Changes to an antibody Fv against a helix-turn-helix domain-containing protein

The target is a helix-turn-helix domain-containing protein from Gammaproteobacteria, possibly a single domain of it.

Target sequence: MTESNLFELVQLIKSAAGDPSAMTDAIWEAGYRQPERTAEEAAQITIDTFLCCNSFDMPTEFWPRNYDSVLQNELMKAVGGEDGELLGADLKTIASNVINAGFSKEATNG

Starting antibody, heavy chain (HC) and light chain (LC), each numbered sequentially: VH: EVQLVESGGGLVQPGGSLRLSCAASGFFSDNYLIHWVRQAPGKGLEWVASIYLGNGATYYADSVKGRFTISADTSKNTAYLQMNSLRAEDTAVYYCARSYVFPSYRGYFDYWGQGTLVTVSS VL: DIQMTQSPSSLSASVGDRVTITCRASQSIKNFLAWYQQKPGKAPKLLIYSASKLYSGVPSRFSGSRSGTDFTLTISSLQPEDFATYYCQQSNFGSSLKTTFGQGTKVEIK

In silico complex, binder last:
């Protein structure tokens, strides 16, 4: 990842007015993604997401319908934290968390 | 920025029909629901209907079921509330609001429109 | 259907007072409860989500707590801009996705 990614993320988050849902959408629509996972890794994160949905008694029609929705949930956690503890953090801290969670626009950092 | 703007309110006679619009901007994800919540003059908030933008599923309060229909046009980023067989007790300010569906953030309405007044009177 | 019983229906308080508002659910809703503030002629604003999480931009004098099916909104030191009506909302829809609001609590100048 590059310093240009950090700067762009800060600008995206700034325009989203500090709203975690809006931040997630802005970052996702700008093309930020995590590195491709092995099949086993992808299965595990999907299982973990469904376990979370079940623990919240989420109606099954709201469970992630595709892998992109699973990854958007991971981005939401990076932006707001698992319990929302990052709501109100400064923009650079949030952007750094997104980068540290592995989100970038570059295909491979091999 | 996230914005919701209602329109279509007005004066209508009992038994009449009215269609409200909720124009949304700043979000386009399948991960949201749009809600209608009404407030009769001097009264509290009453949830009316919801639509899940991801699959189009709809949900209604018992007080409006069969008379009101919620719908959405994702190409226009707009939700609608078709209100038929209107009664005096439907008189209220109608708000649209959104909620996020992912497990950590569900069921709360983080953005609301300004409201549009519907008056049902002869 | 889940009923939300909010109390008191109104209260009078002075600037600087500690104010508590209670909401009771007719059955378990876990931590899926939200609190809203509404001023005359305005739309409600979200204050607290998930029973105790402070929404972005909301002053830290607001807090929420849960004990079983009893939920409390606390304003630690009432400010002039806090005179408003407050609503709780159960957000645990279950499979029917029905949500309900409490009757409201009006906080007035003493």
């Amino acid at each position: 990842m590059t310093e240009s990614n950090l700067f762009e993320l800060v600008q995206l988050i700034k325009s989203a007015a500090g709203d975690p849902s809006a931040m997630t959408d802005a970052i996702w629509e700008a093309g930020y993604r995590q590195p491709e996972r092995t099949a086993e890794e992808a299965a595990q994160i999907t299982i973990d997401t469904f376990l979370c949905c079940n623990s919240f008694d989420m109606p099954t029609e709201f469970w992630p319908r595709n892998y992109d929705s699973v990854l958007q949930n991971e981005l939401m956690k990076a932006v707001g934290g698992e319990d929302g503890e990052l709501l109100g953090a400064d923009l650079k801290t949030i952007a750094s968390n997104v980068i540290n969670a592995g989100f970038s626009k570059e295909a491979t950092n091999g | 920025e996230v914005q919701l703007v209602e329109s279509g309110g007005g004066l209508v006679q009992p038994g009449g029909s009215l269609r409200l619009s909720c124009a949304a901007s700043g979000f386009f994800s399948d991960n949201y629901l749009i809600h209608w919540v009404r407030q009769a003059p001097g009264k509290g908030l009453e949830w009316v209907a919801s639509i899940y933008l991801g699959n189009g599923a709809t949900y209604y309060a018992d007080s409006v079921k069969g008379r009101f229909t919620i719908s959405a046009d994702t190409s226009k980023n707009t939700a609608y509330l078709q209100m038929n067989s209107l009664r005096a007790e439907d008189t209220a300010v109608y708000y649209c609001a959104r909620s996020y569906v992912f497990p950590s953030y569900r069921g709360y309405f983080d953005y609301w429109g300004q409201g549009t007044l519907v008056t049902v009177s002869s | 259907d889940i009923q939300m019983t909010q109390s008191p229906s109104s209260l009078s308080a002075s600037v600087g007072d500690r104010v508590t508002i209670t909401c009771r659910a007719s059955q378990s809703i876990k931590n899926f409860l939200a609190w809203y503030q509404q001023k005359p002629g305005k739309a409600p604003k979200l204050l607290i989500y998930s029973a105790s999480k402070l929404y972005s931009g909301v002053p830290s004098r607001f807090s929420g707590s849960r004990s079983g099916t009893d939920f409390t909104l606390t304003i630690s030191s009432l400010q002039p801009e806090d005179f408003a009506t407050y609503y709780c909302q159960q957000s645990n829809f279950g499979s029917s996705l029905k949500t309900t609001f409490g009757q409201g609590t009006k906080v007035e100048i003493k």

The structures and binding effects described here were computed by models, not measured, and should not be taken as laboratory results.

1. The first variant joined two mutations in CDR-H3, HC F102N + HC Y111N. In the starting design, HC F102 lay against target N73, and HC Y111 hydrogen-bonded to target D19. The pair was predicted to diminish binding, so the starting design remained the best design so far. The model did not settle on a reliable placement for this variant, so its new contacts cannot be read. A likely reason is the loss of two aromatic rings for small polar side chains, though the pair does not show which loss mattered more.

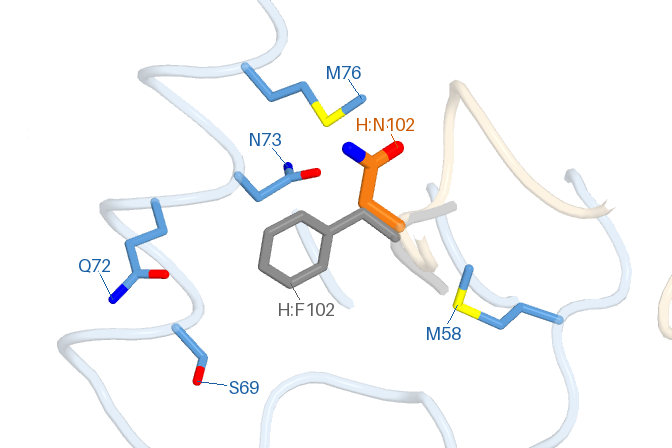
HC F102N, with the old side chain in gray, the new one in orange and target residues M58, S69, Q72, N73 and M76 in blue. Each close-up shows one of several predicted models, with close polar atoms joined by dashes; the text follows the consensus of the predictions, so the two can differ.

2. The next variant combined HC P103F in CDR-H3 with LC L97P in CDR-L3. HC P103 sat against target C52, C53, F56 and M58, while LC L97 touched target F62. Predicted binding was essentially unchanged, and neither mutation was carried forward. HC F103 kept all the proline's contacts and added target K77, and LC P97 stayed on F62. Nearby, HC S104 and LC K53 both gained contacts with target D83. The larger ring evidently fit the mostly nonpolar site, but the added contacts brought no predicted gain in this pairing.

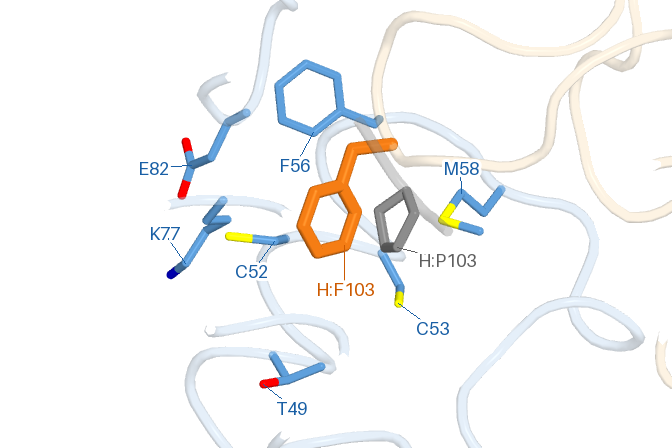
HC P103F beside target residues T49, C52, C53, F56, M58, K77 and E82.

3. HC P103K + HC D110M again changed CDR-H3 of the starting design. HC P103 had the contacts just described, and HC D110 lay near target D19, an uncomfortable pairing of two negative charges. This variant was predicted to destabilize the complex, and the starting design stood. No dependable placement came out of the model. Lysine puts a positive charge where proline had met mostly nonpolar side chains, which may have been costly. Removing the negative charge at position 110 did not rescue the pair, but its separate effect is unknown.

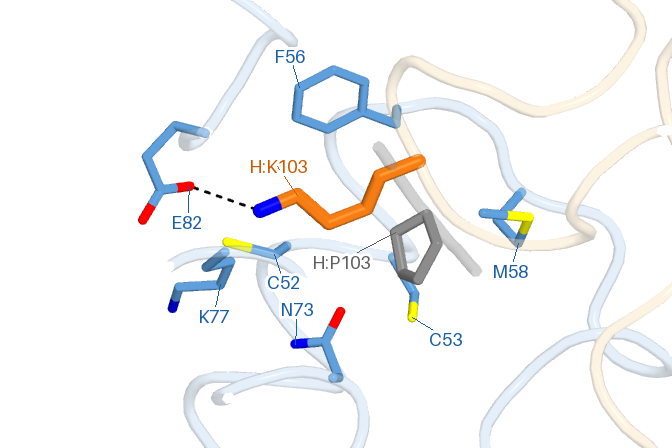
HC P103K beside target residues C52, C53, F56, M58, N73, K77 and E82.

4. A single mutation followed in CDR-H1, HC N31V. The asparagine hydrogen-bonded to target Q72. Binding was predicted to weaken, and the asparagine was kept. Although the variant's own contacts could not be resolved with confidence, valine's side chain cannot form a hydrogen bond, so losing the link to Q72 is a plausible cause.

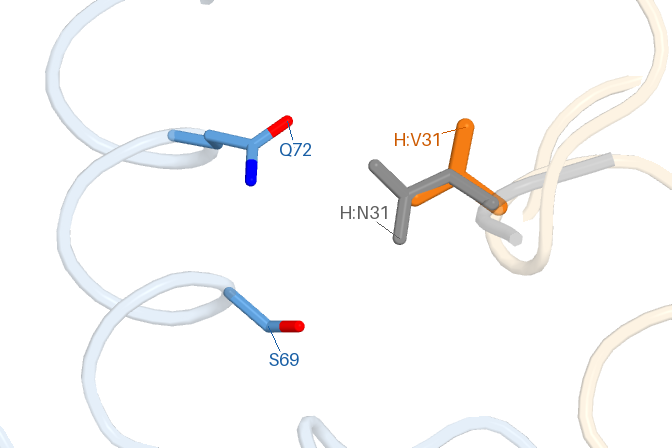
HC N31V beside target residues S69 and Q72.

5. HC R98Q + HC F102L altered two more CDR-H3 positions. HC R98 made only slight contact with target S21 and A22, and HC F102 rested on target N73. The variant was predicted to diminish binding and was set aside. Its placement was too uncertain to compare contacts. Glutamine lacks arginine's positive charge and leucine lacks phenylalanine's aromatic ring; either change could have contributed, and the pair cannot separate them.

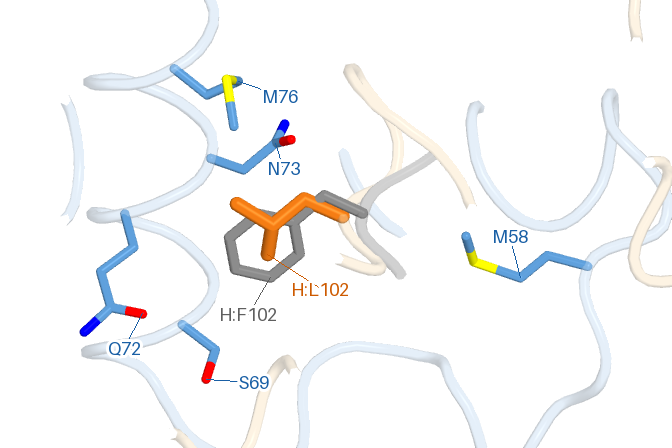
HC F102L beside target residues M58, S69, Q72, N73 and M76.

6. HC P103S + HC Y105I came next. HC P103 still covered target C52, C53, F56 and M58, and HC Y105 lay against target M76. Together the mutations were predicted to destabilize the complex, leaving the starting design in place. Again the model offered no trustworthy arrangement. Serine is small and polar for a largely nonpolar site, and isoleucine gives up tyrosine's ring and hydroxyl, so both are suspects.

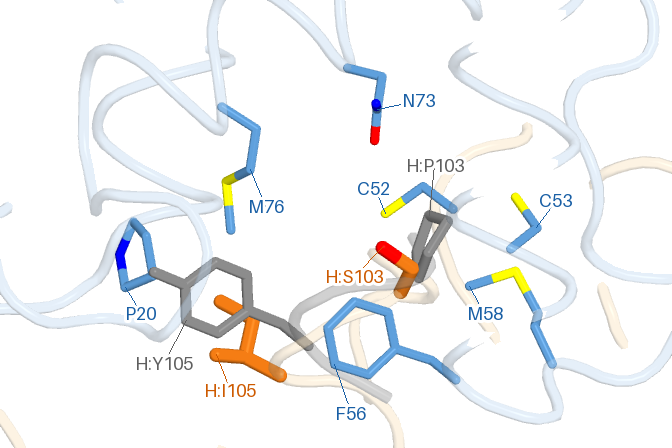
HC P103S and HC Y105I beside target residues P20, C52, C53, F56, M58, N73 and M76.

7. HC P103F returned, this time with LC N92Y in CDR-L3. HC P103 had its usual four contacts, whereas LC N92 had no steady contact with the target. This variant was predicted to boost binding, a plain improvement, and both mutations were carried forward. HC F103 now reached target N73 and K77 as well as the original four residues, and LC Y92 both contacted and hydrogen-bonded to target D57. HC N31 gained a hydrogen bond to S69, while HC Y59 lost its bond to E61. Because HC P103F had made no clear difference beside LC L97P, the new tyrosine's contact with D57 is a reasonable candidate for the gain, but it was not tested alone.

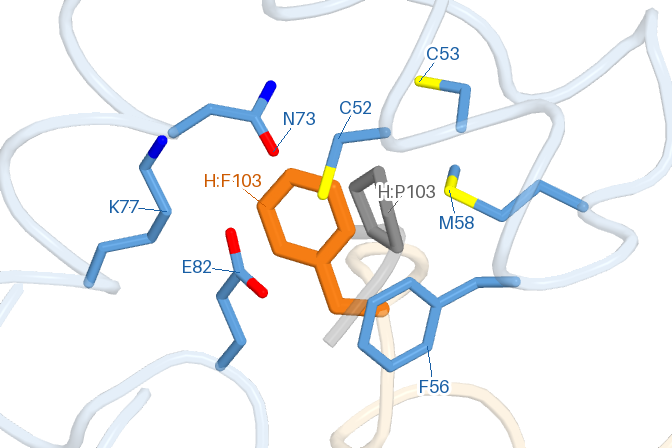
HC P103F beside target residues C52, C53, F56, M58, N73, K77 and E82.

8. Built on that design, the next variant carried HC D110E + HC Y111H. HC D110 hydrogen-bonded to target S21 while sitting near the like-charged D19, and HC Y111 lay against D19. The pair was predicted to stabilize the complex by a large margin, and it became the best design so far. HC E110 kept both the bond to S21 and the proximity to D19, while HC H111 hydrogen-bonded to D19. Elsewhere, HC F102 gained M76 and K77, but HC F103 lost M58 and N73. These mixed changes do not fully explain so large an effect; glutamate's extra length may have let the loop settle better.

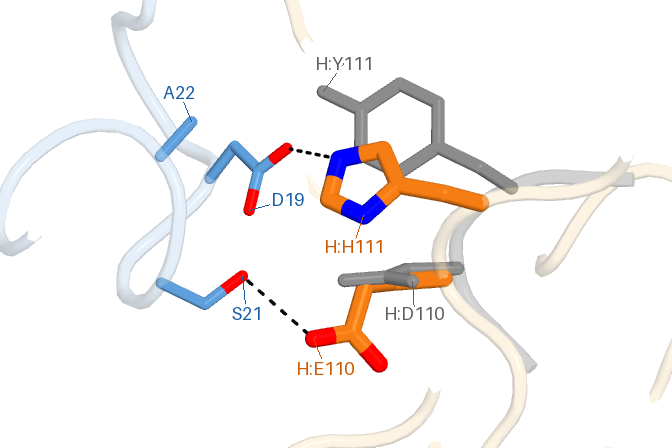
HC D110E and HC Y111H beside target residues D19, S21 and A22.

9. HC N31D revisited CDR-H1. The asparagine now hydrogen-bonded to both the side chain and the backbone of target S69. The mutation was predicted to diminish binding and was not kept. HC D31 retained only the side-chain bond to S69. HC Y52 also lost its contact with E61 and its bond to the backbone of F62, despite new contacts from HC R98 and HC F102. Replacing a neutral amide with a negative charge probably suited this spot less well.

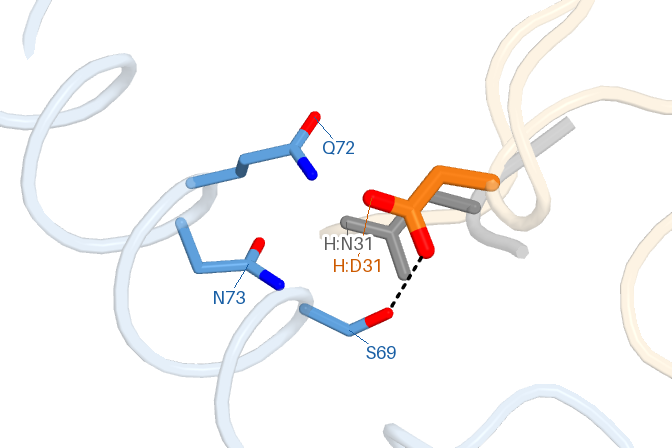
HC N31D beside target residues S69, Q72 and N73.

10. HC H111Y put the original tyrosine back while leaving HC E110 in place. The histidine hydrogen-bonded to target D19. Predicted binding barely moved, and the histidine stayed in the best design so far. HC Y111 also hydrogen-bonded to D19, although HC N31 and LC Y49 each lost a contact elsewhere. Both side chains can serve here, which suggests that most of the earlier pair's predicted gain came from HC D110E.

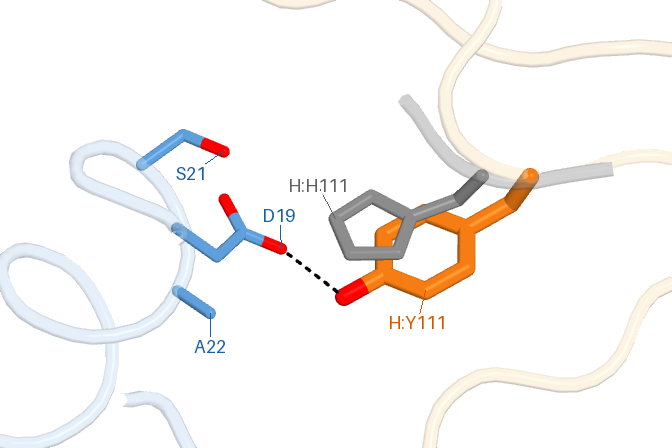
HC H111Y beside target residues D19, S21 and A22.

11. LC F93D changed CDR-L3, where the phenylalanine lay against target F62. This variant was predicted to destabilize the complex, and LC F93 was retained. LC D93 kept only a faint contact with P59, and HC V101 and HC F102 also lost contacts with methionines. A charged carboxylate is a poor substitute for an aromatic ring facing another aromatic ring, which likely accounts for much of the loss.

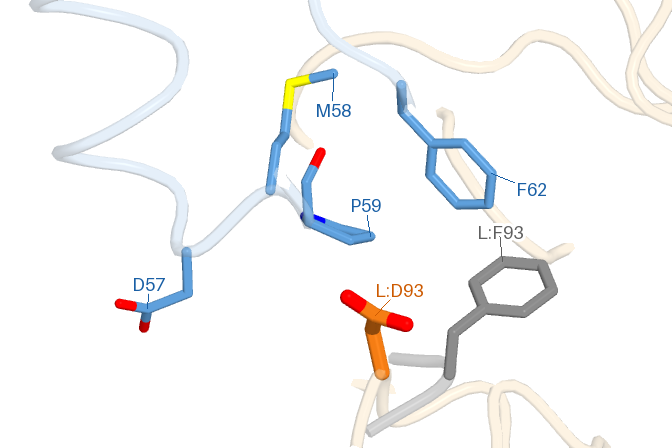
LC F93D beside target residues D57, M58, P59 and F62.

12. HC Y32P replaced a CDR-H1 tyrosine that both contacted and hydrogen-bonded to target D25. It was predicted to diminish binding severely, so the tyrosine remained. HC P32 had no steady contact with the target, and LC Y55 lost its interactions with D19. New links from LC Y49 and LC K53 did not compensate. Proline supplies neither the ring nor the hydroxyl of tyrosine, a likely source of the damage.

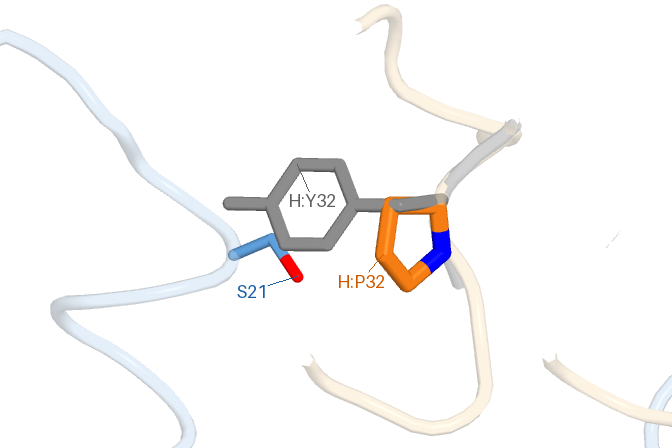
HC Y32P, with the old binder laid onto the new pose, beside target residue S21.

13. HC Y32F + LC F32I tested the same heavy-chain position alongside one in CDR-L1. HC Y32 had its contact and hydrogen bond with target D25, while LC F32 only grazed target F56. The pair was predicted to destabilize the complex strongly and was rejected. No reliable placement emerged. Phenylalanine keeps the ring but not the hydroxyl, so losing the bond to D25 may have mattered, although the light-chain change could also have contributed.

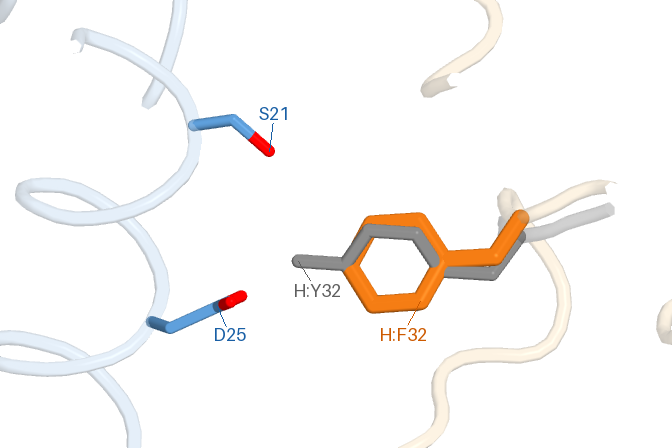
HC Y32F beside target residues S21 and D25.

14. HC Y105G + LC S56D paired CDR-H3 with CDR-L2. HC Y105 lay against target P20 and M76, and LC S56 contacted G18 and hydrogen-bonded to the backbone of A17. Binding was predicted to fall sharply, and neither mutation was kept. HC G105 made no steady contact, and LC D56 merely brushed A17, G18 and G88. Losing the whole tyrosine side chain is a likely contributor, but the pair does not isolate it from the serine change.

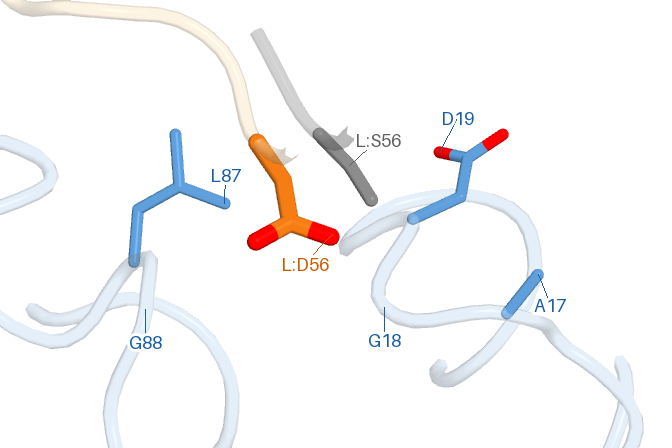
LC S56D beside target residues A17, G18, D19, L87 and G88.

15. HC S104G trimmed a CDR-H3 side chain that touched target F56 and hydrogen-bonded to the backbone of E82. The mutation was predicted to boost binding, and the glycine was carried forward. HC G104 formed a backbone-to-backbone hydrogen bond with E82. HC Y32 and HC R98 gained hydrogen bonds to S21, while HC Y100, HC V101 and HC F102 each lost a contact. Glycine's small size and flexibility may have let the loop sit more favorably, though the contact changes point both ways.

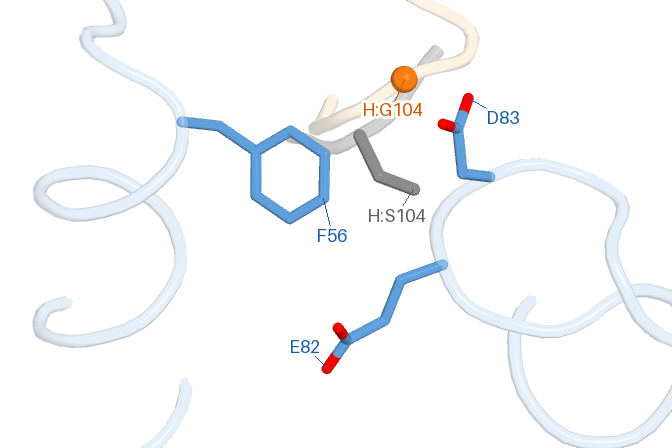
HC S104G beside target residues F56, E82 and D83.

16. HC F27H altered the start of CDR-H1, where the phenylalanine lay against target D25, W28 and E29. Predicted binding was practically the same, and HC F27 was retained. HC H27 kept only the contact with E29. Losing the other two at no visible predicted cost suggests that this position contributes little, or that histidine offsets the loss in a way the contacts do not reveal.

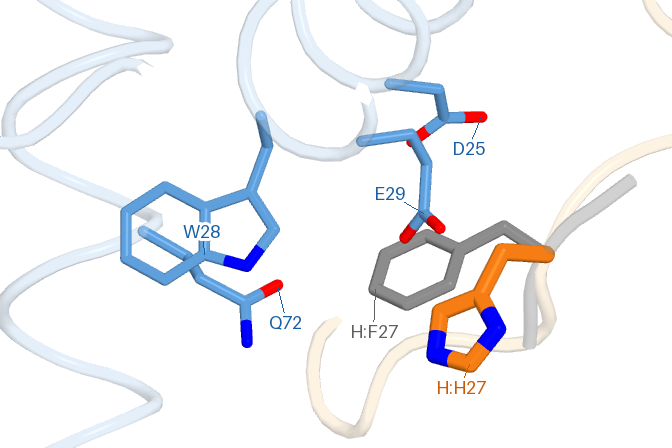
HC F27H beside target residues D25, W28, E29 and Q72.

The overall best was the design that gained HC S104G. It combines HC P103F, S104G, D110E and Y111H with LC N92Y, and is predicted to bind far better than the starting antibody.

Final antibody, HC and LC: VH: EVQLVESGGGLVQPGGSLRLSCAASGFFSDNYLIHWVRQAPGKGLEWVASIYLGNGATYYADSVKGRFTISADTSKNTAYLQMNSLRAEDTAVYYCARSYVFFGYRGYFEHWGQGTLVTVSS VL: DIQMTQSPSSLSASVGDRVTITCRASQSIKNFLAWYQQKPGKAPKLLIYSASKLYSGVPSRFSGSRSGTDFTLTISSLQPEDFATYYCQQSYFGSSLKTTFGQGTKVEIK

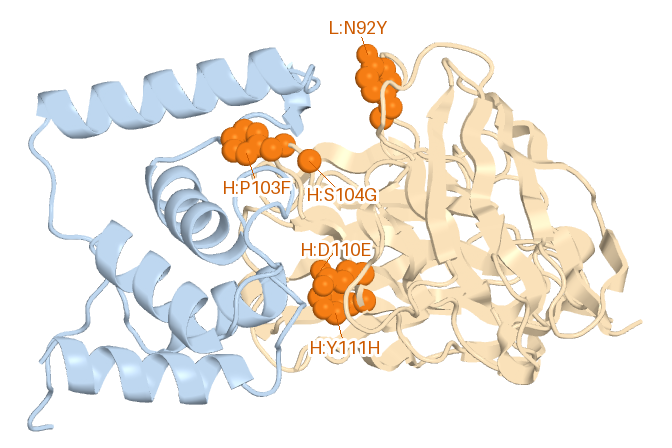
The whole final complex, with the target in pale blue, the binder in pale orange and the side chains that differ from the start as orange spheres.

What this target wants from a binder, as far as the predictions show, is a CDR-H3 rich in aromatic side chains, backed by well-placed polar groups. At HC 103 they favor a nonpolar residue against C52, C53 and F56: phenylalanine was accepted, while lysine and serine appeared only in weaker pairs. Aromatic residues also look preferable at HC 102 and HC 105, though every replacement there was tested alongside another mutation. Glycine is favored at HC 104, where its backbone still bonds to E82.

Around the target's acidic residues, the predictions favor side chains that can hydrogen-bond. HC Y32 answers D25, and proline there was strongly disfavored; phenylalanine also fared badly, but in a pair. Histidine and tyrosine seem interchangeable at HC 111, facing D19. Glutamate is favored over aspartate at HC 110 despite lying near D19, so a simple rule against negative charge would miss this case. At HC 31, facing S69 and Q72, neutral asparagine was preferred to both valine and aspartate.

On the light chain, LC F93 should stay aromatic against F62, since aspartate there was predicted to be harmful. LC Y92 offers a promising contact with D57, and LC K30 and LC K53 form salt bridges with D57 and D83, though neither lysine was varied. The predictions advise against putting charge into the nonpolar contacts, removing the hydrogen bonds of HC 31 or HC 32, or stripping the large rings from CDR-H3.